# Designing a minibinder for a bacterial FeoA domain protein

A phenylalanine on a helix is the only aromatic residue at this site on the target, a bacterial FeoA domain protein. The rest of the site mixes hydrophobic and polar residues from helices, strands and loops. All structures and binding effects described here come from a predictive model, not from laboratory measurement.

Target sequence: MTLAEAKEGKHFIVTATRSDEVTMQAVRFGIGEGARIGIAKNIKGGPVIIALNEMELAVGRDVAFQIDVSEVG

Starting binder, 79 residues: MEGLRVRSIRVEREDGYFVVTLRDERGEAYQFVYDEEDDKLYPSISFVEGRPVRPYGRAVPFEDAPEFVREEIRRVKAQ

Predicted structure:
Amino acid sequence: MTLAEAKEGKHFIVTATRSDEVTMQAVRFGIGEGARIGIAKNIKGGPVIIALNEMELAVGRDVAFQIDVSEVG
Amino acid sequence: MEGLRVRSIRVEREDGYFVVTLRDERGEAYQFVYDEEDDKLYPSISFVEGRPVRPYGRAVPFEDAPEFVREEIRRVKAQ
Repeated sequence: MTLAEAKEGKHFIVTATRSDEVTMQAVRFGIGEGARIGIAKNIKGGPVIIALNEMELAVGRDVAFQIDVSEVG
Repeated sequence: MEGLRVRSIRVEREDGYFVVTLRDERGEAYQFVYDEEDDKLYPSISFVEGRPVRPYGRAVPFEDAPEFVREEIRRVKAQ
């Protein structure tokens, strides 16, 4: 599944990132392959607010479709 | 947003949130999402004009955002 479909209140591991630009930004902010992230809010039709390492980041929906995730627990 | 030399700001109202786009002196775009429910600005990874933008800084409460950002959000909210 992609991050755009990730459910609020659940945790995921990033399994892949697409394009080079998305991959580089994801790695820079700690959400590259292998990153464990929580979903603070998935705004319908809008960005996904993720949580990791006491930081919160909005991922635009267009970028979220390029990030593959797998649910953990 | 601290540390950015901002040349322009654009705030767009969405359904339940606002998208804030800042451009620096070099024309680089940085985007934030303001969520009214949380009253917080979140750095954003997204696309502007078909190109990815970089998040900058950390999530901050609205009251901690720079005044020019707060004023523009208020202006757009009032429309």

The binder's fourth strand pairs with the target backbone at A58 and G60. Substitutions are always in the binder, and each variant is made from the working design, the best one so far.

1. Problem: Binder loop residue P52 rests against target E21 and Q25. What does P52H do? Solution: It is predicted to be neutral. Histidine adds contact with target V22 and a hydrogen bond to Q25, but binder V53 loses its own bond to Q25, so the changes may cancel.

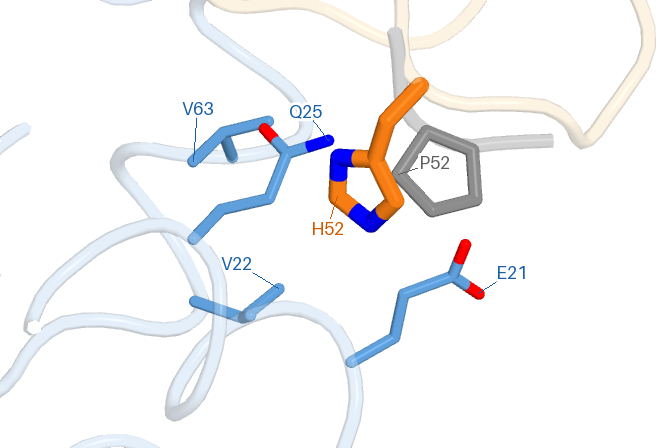
P52H near target E21, V22 and Q25, with the old side chain gray, the new one orange and target residues blue. Each close-up shows one of several predicted models, with close polar atoms joined by dashes; the text follows the consensus of the predictions, so the two can differ.

2. Problem: D35, on the binder's third strand, forms a salt bridge with target K41. How does D35W fare? Solution: Computed binding goes down. Tryptophan lies against target K41 and I43, but binder positions 35 and 38 both lose their salt bridges, which probably outweighs the added packing.

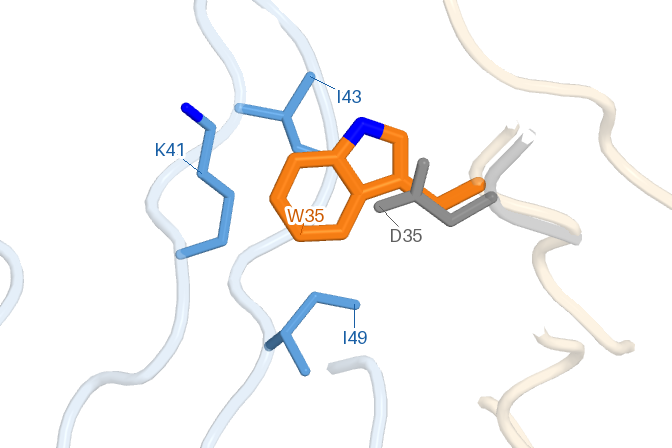
D35W beside target K41, I43 and I49.

3. Problem: Binder strand residue S44 touches target A58. In the following loop, F47 contacts target V22, D62 and V63, while binder P52 and V53 meet target Q25. What follows from S44W, F47W, P52H and V53Y? Solution: The set is predicted to destabilize the complex severely. W44 spreads over target A58 to G60, W47 shifts to target E21, and Y53 has no lasting contact. The added bulk may displace the loop, though no single substitution can be blamed.

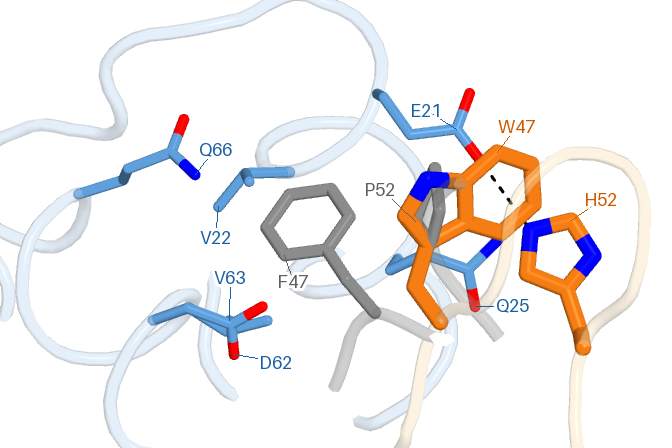
F47W and P52H with target E21, Q25, D62 and V63.

4. Problem: K40, on the binder's fourth strand, pairs with target E56. Does K40R matter? Solution: Computed binding holds steady. Arginine makes the same salt bridge, suggesting that either positive side chain serves.

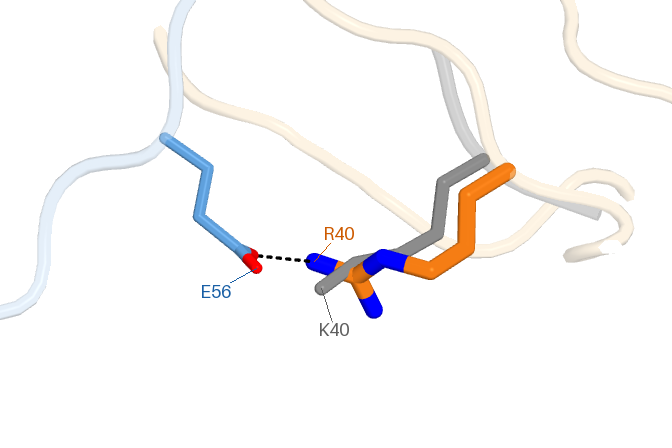
K40R opposite target E56.

5. Problem: In the binder's strands, V33 touches target P47 and A58, D35 pairs with target K41, and Y42 covers target I49 and E56. The backbone of binder V53 bonds to target Q25. What about V33L, D35P, Y42R and V53A? Solution: Computed binding drops sharply. R42 gains a salt bridge to target E56, but position 35 loses its bridge and A53 only grazes target Q25. Proline may also distort the strand, although the effects cannot be separated.

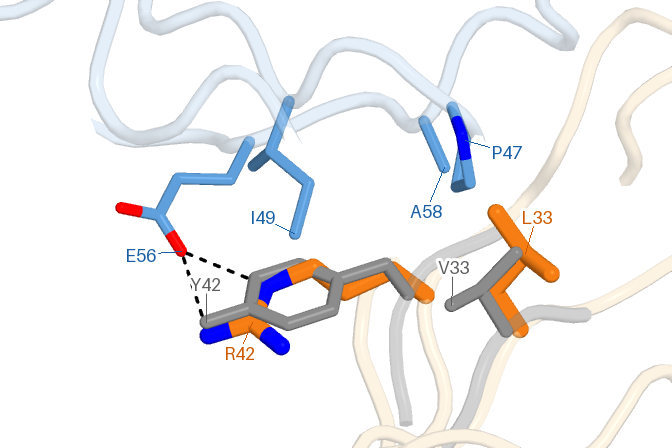
Y42R and V33L among target P47, I49, E56 and A58.

6. Problem: Binder loop residues D38 and P55 meet target K41 and the F29/L57 pair, respectively. Binder Y42 and F47 have the contacts given above. What do D38W, Y42S, F47Y and P55S do together? Solution: They are predicted to be strongly deleterious. W38 finds target A40, I49 and E56, and Y47 moves to target E21, but both serines make only faint contact. Lost packing and a lost salt bridge plausibly outweigh the gains.

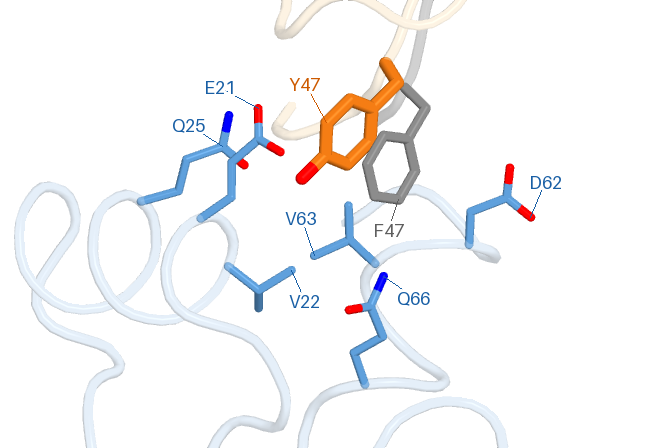
F47Y near target E21, V22, D62 and V63.

7. Problem: I45, on the binder's fourth strand, makes backbone hydrogen bonds with target A58 and G60 and touches V63. What is the effect of I45M? Solution: It is predicted to boost binding and joins the working design. Methionine keeps those contacts and adds target Q25, A26, F29, I31 and L57. Its flexible, unbranched chain seems to fill a largely hydrophobic pocket, more than repaying the loss of the loop's hydrogen bonds to target D62.

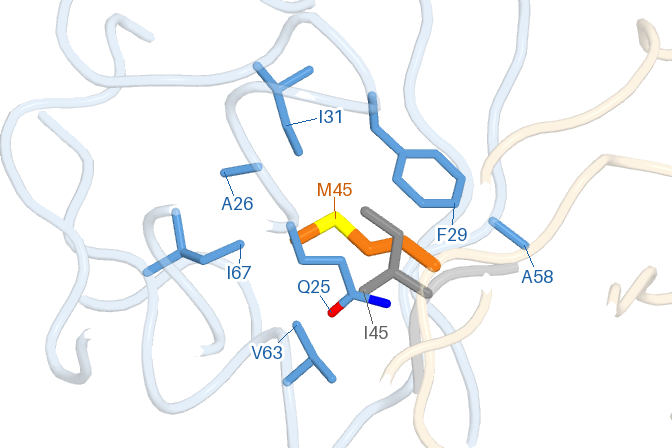
I45M amid target Q25, A26, F29, I31 and V63.

8. Problem: Binder loop residue S46 now makes a backbone hydrogen bond to target Q25. What happens with S46Y? Solution: Computed binding falls steeply. Tyrosine leans on target G60 and the bond disappears, perhaps because the ring forces the loop to move.

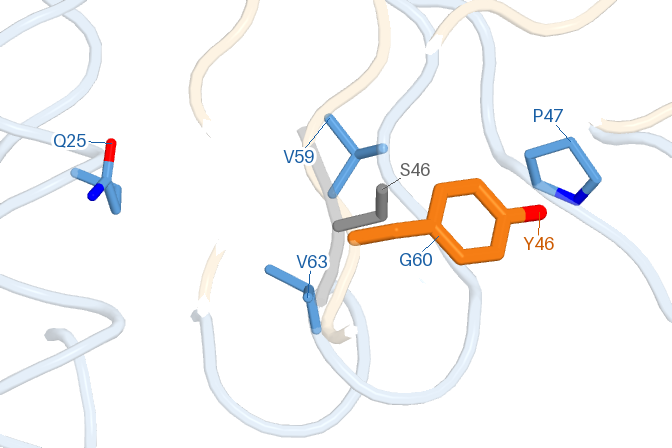
S46Y with target Q25, V59, G60 and V63.

9. Problem: Y17, on the binder's second strand, covers target I43, G46 and P47. Binder P43 pairs with the backbone of target A58, M45 occupies the pocket, and F47 touches target E21, V22 and V63. How do Y17F, P43A, M45E and F47Y fare? Solution: They are predicted to diminish binding greatly. F17 and A43 preserve their contacts and Y47 bonds to target Q25, but E45 gives up much of the pocket. A charge in hydrophobic surroundings is a likely, though unisolated, cause.

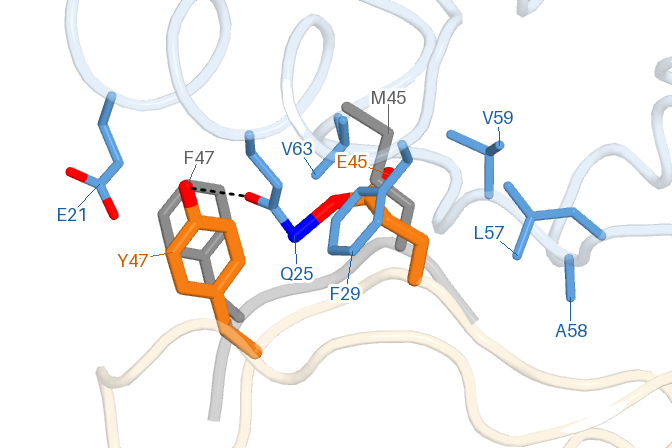
M45E and F47Y beside target E21, Q25, F29 and L57.

10. Problem: Binder S46 holds target Q25 through its backbone. What does S46G change? Solution: Computed binding is about the same. Glycine keeps that bond, so the serine side chain appears dispensable, even though binder M45 loses its contacts with target G60 and V63.

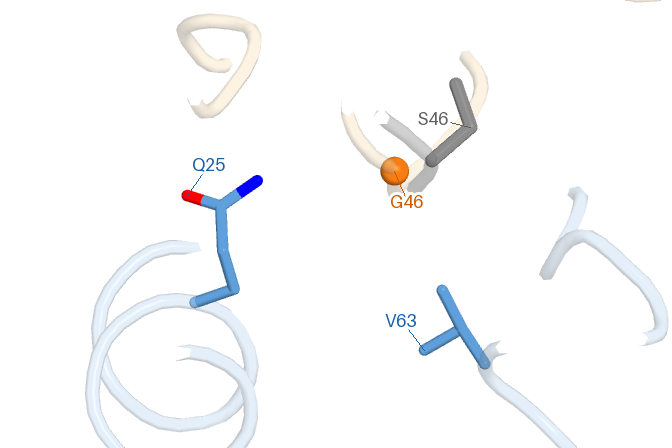
S46G near target Q25 and V63.

11. Problem: Binder F47 lies against target E21, V22 and V63. What comes of F47R? Solution: Computed binding goes up, and the substitution is carried forward. Arginine trades the ring's packing for a salt bridge with target E21, suggesting that a complementary charge suits this spot better than an aromatic ring.

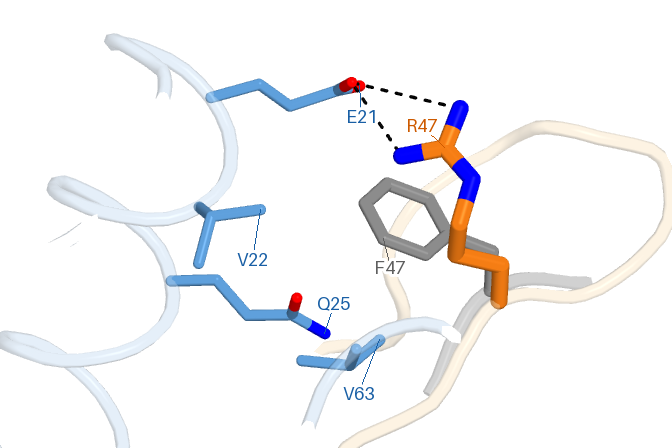
F47R with target E21, V22, Q25 and V63.

12. Problem: Binder E14, in a loop, and E28, on the third strand, have no stable target contact. Binder S46 and V53 make backbone bonds to target Q25. What do E14G, E28D, S46G and V53S do? Solution: They are predicted to stabilize the complex, and all enter the working design. Both backbone bonds persist, S53 adds a hydrogen bond to target Q25, and binder M45 reaches target I67. The new hydroxyl may help, but V53S is not tested alone.

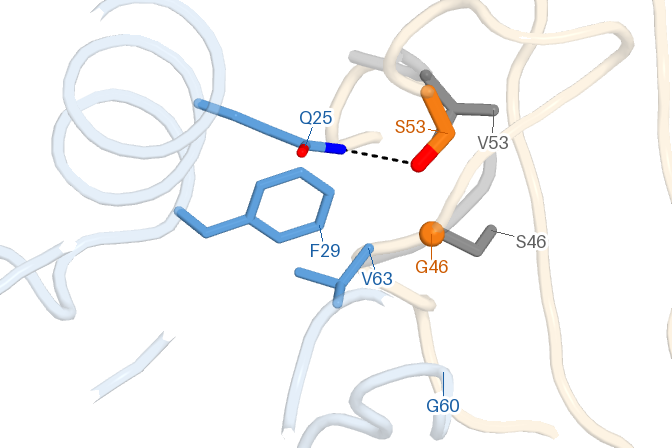
V53S and S46G around target Q25, F29 and G60.

13. Problem: Binder D35 contacts target K41 and I49, and P43 pairs with target A58. In the binder's loop, G50 grazes target E21 while P52 rests on target E21 and Q25. What about D35M, P43L, G50Y and P52H? Solution: Computed binding goes far down. L43 and Y50 both reach target F29, but the salt bridges from binder positions 35 and 40 vanish, and H52 only brushes target R28. These losses may jointly explain the drop.

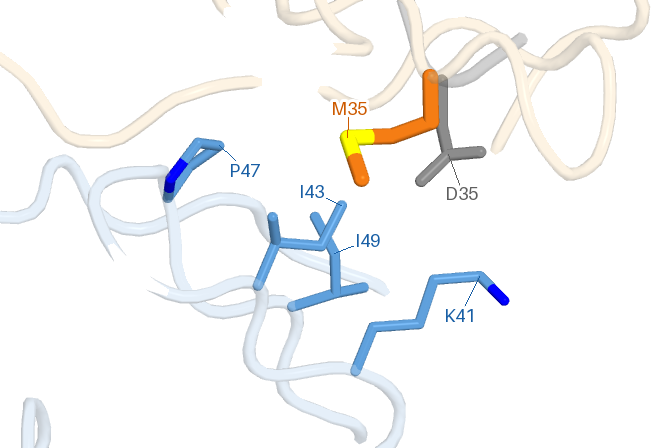
D35M among target K41, I43, P47 and I49.

14. Problem: Binder Y17 lies across target I43, G46 and P47. How does Y17E fare? Solution: It is predicted to be deleterious. Glutamate retains only target P47, probably because a narrow, charged chain covers this nonpolar patch poorly.

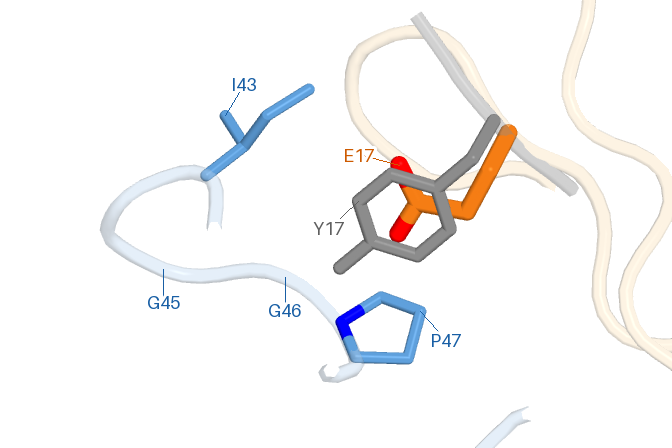
Y17E beside target I43, G46 and P47.

15. Problem: Binder Y17 covers that same patch, and binder loop residues E37 and D38 form salt bridges with target K41. What results from Y17W, E37I, D38G and P55I, given that P55 touches target R28 and F29? Solution: The variant is predicted to diminish binding. W17 extends to target G45 and I55 keeps target F29, but both loop salt bridges are gone. The missing charges are a plausible cause, though the other substitutions may contribute.

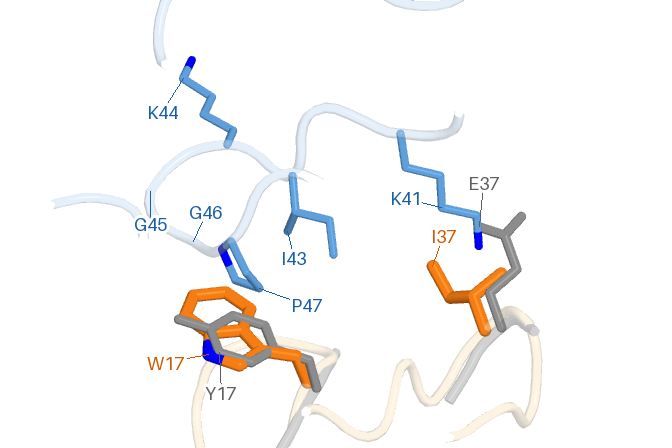
Y17W and E37I with target K41, I43, G45 and P47.

16. Problem: What does Y17K do in place of the ring over target I43, G46 and P47? Solution: Computed binding plunges. Lysine, like glutamate, touches only target P47. Since either charge is unfavorable, the patch seems to prefer a broad, uncharged face.

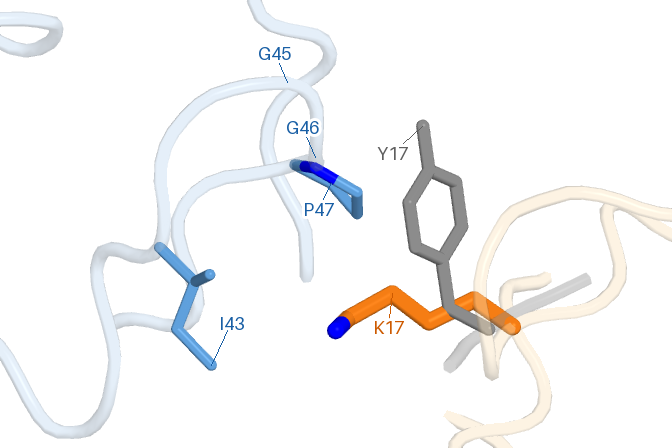
Y17K near target I43, G46 and P47.

17. Problem: Y42, on the binder's fourth strand, now contacts target I49, E56 and L57. Does Y42F matter? Solution: It is predicted to be neutral. Phenylalanine meets the same residues, implying that the hydroxyl adds little.

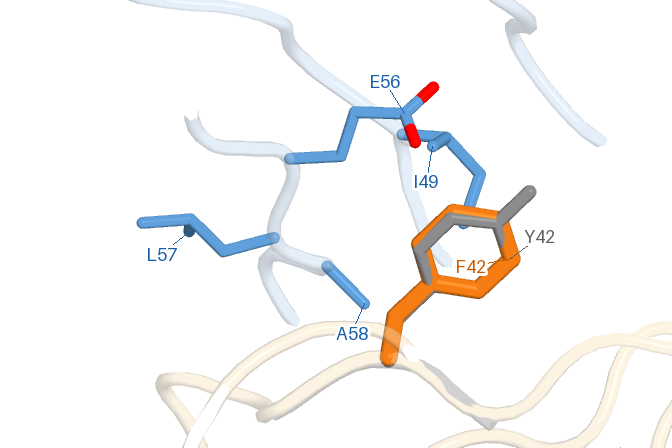
Y42F against target I49, E56 and L57.

18. Problem: Binder Y17 still sits on target I43, G46 and P47. What is the effect of Y17F? Solution: Computed binding is essentially unchanged, and the working design keeps tyrosine. The contacts all survive, so the ring probably does the work.

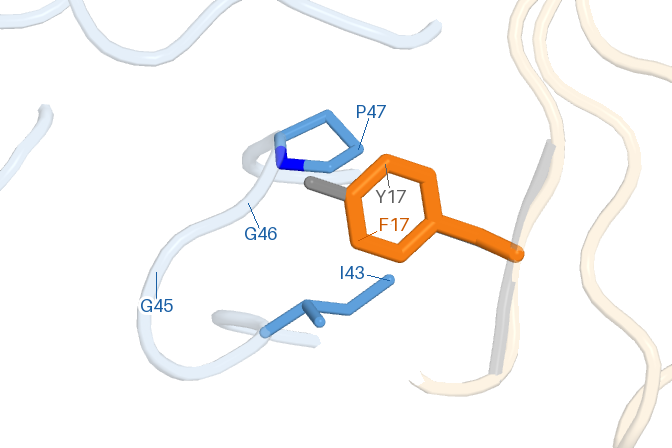
Y17F with target I43, G46 and P47.

The best design is variant 12, which carries E14G, E28D, I45M, S46G, F47R and V53S. Its computed binding is far above that of the start, and its interface is predicted with confidence.

Final sequence: MEGLRVRSIRVERGDGYFVVTLRDERGDAYQFVYDEEDDKLYPSMGRVEGRPSRPYGRAVPFEDAPEFVREEIRRVKAQ

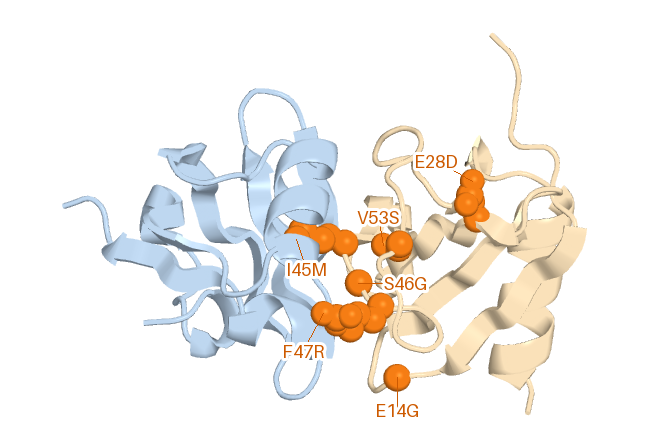
The final complex, with the target pale blue, the binder pale orange and side chains that differ from the start as orange spheres.

The predictions favor a binder whose fourth strand pairs with target A58 and G60 and places methionine at position 45, in the pocket lined by target A26, F29, I31 and V63. They also favor arginine at binder position 47, facing target E21. These two substitutions each raise computed binding on their own.

Around that core, the modelled interface favors aromatic rings at binder positions 17 and 42, where tyrosine and phenylalanine serve alike. Acidic residues at 35, 37 and 38 face target K41, with the clearest evidence for 35, and lysine or arginine at binder position 40 meets target E56. Small residues at binder positions 46 and 53 hold target Q25, with serine at 53 a plausible help.

The predictions argue against a charge at binder position 17, a bulky ring at 46 and loss of the acid at 35. Less certainly, since the evidence comes from combined substitutions, they disfavor a charge at 45 and several large aromatics crowded into positions 44 to 53.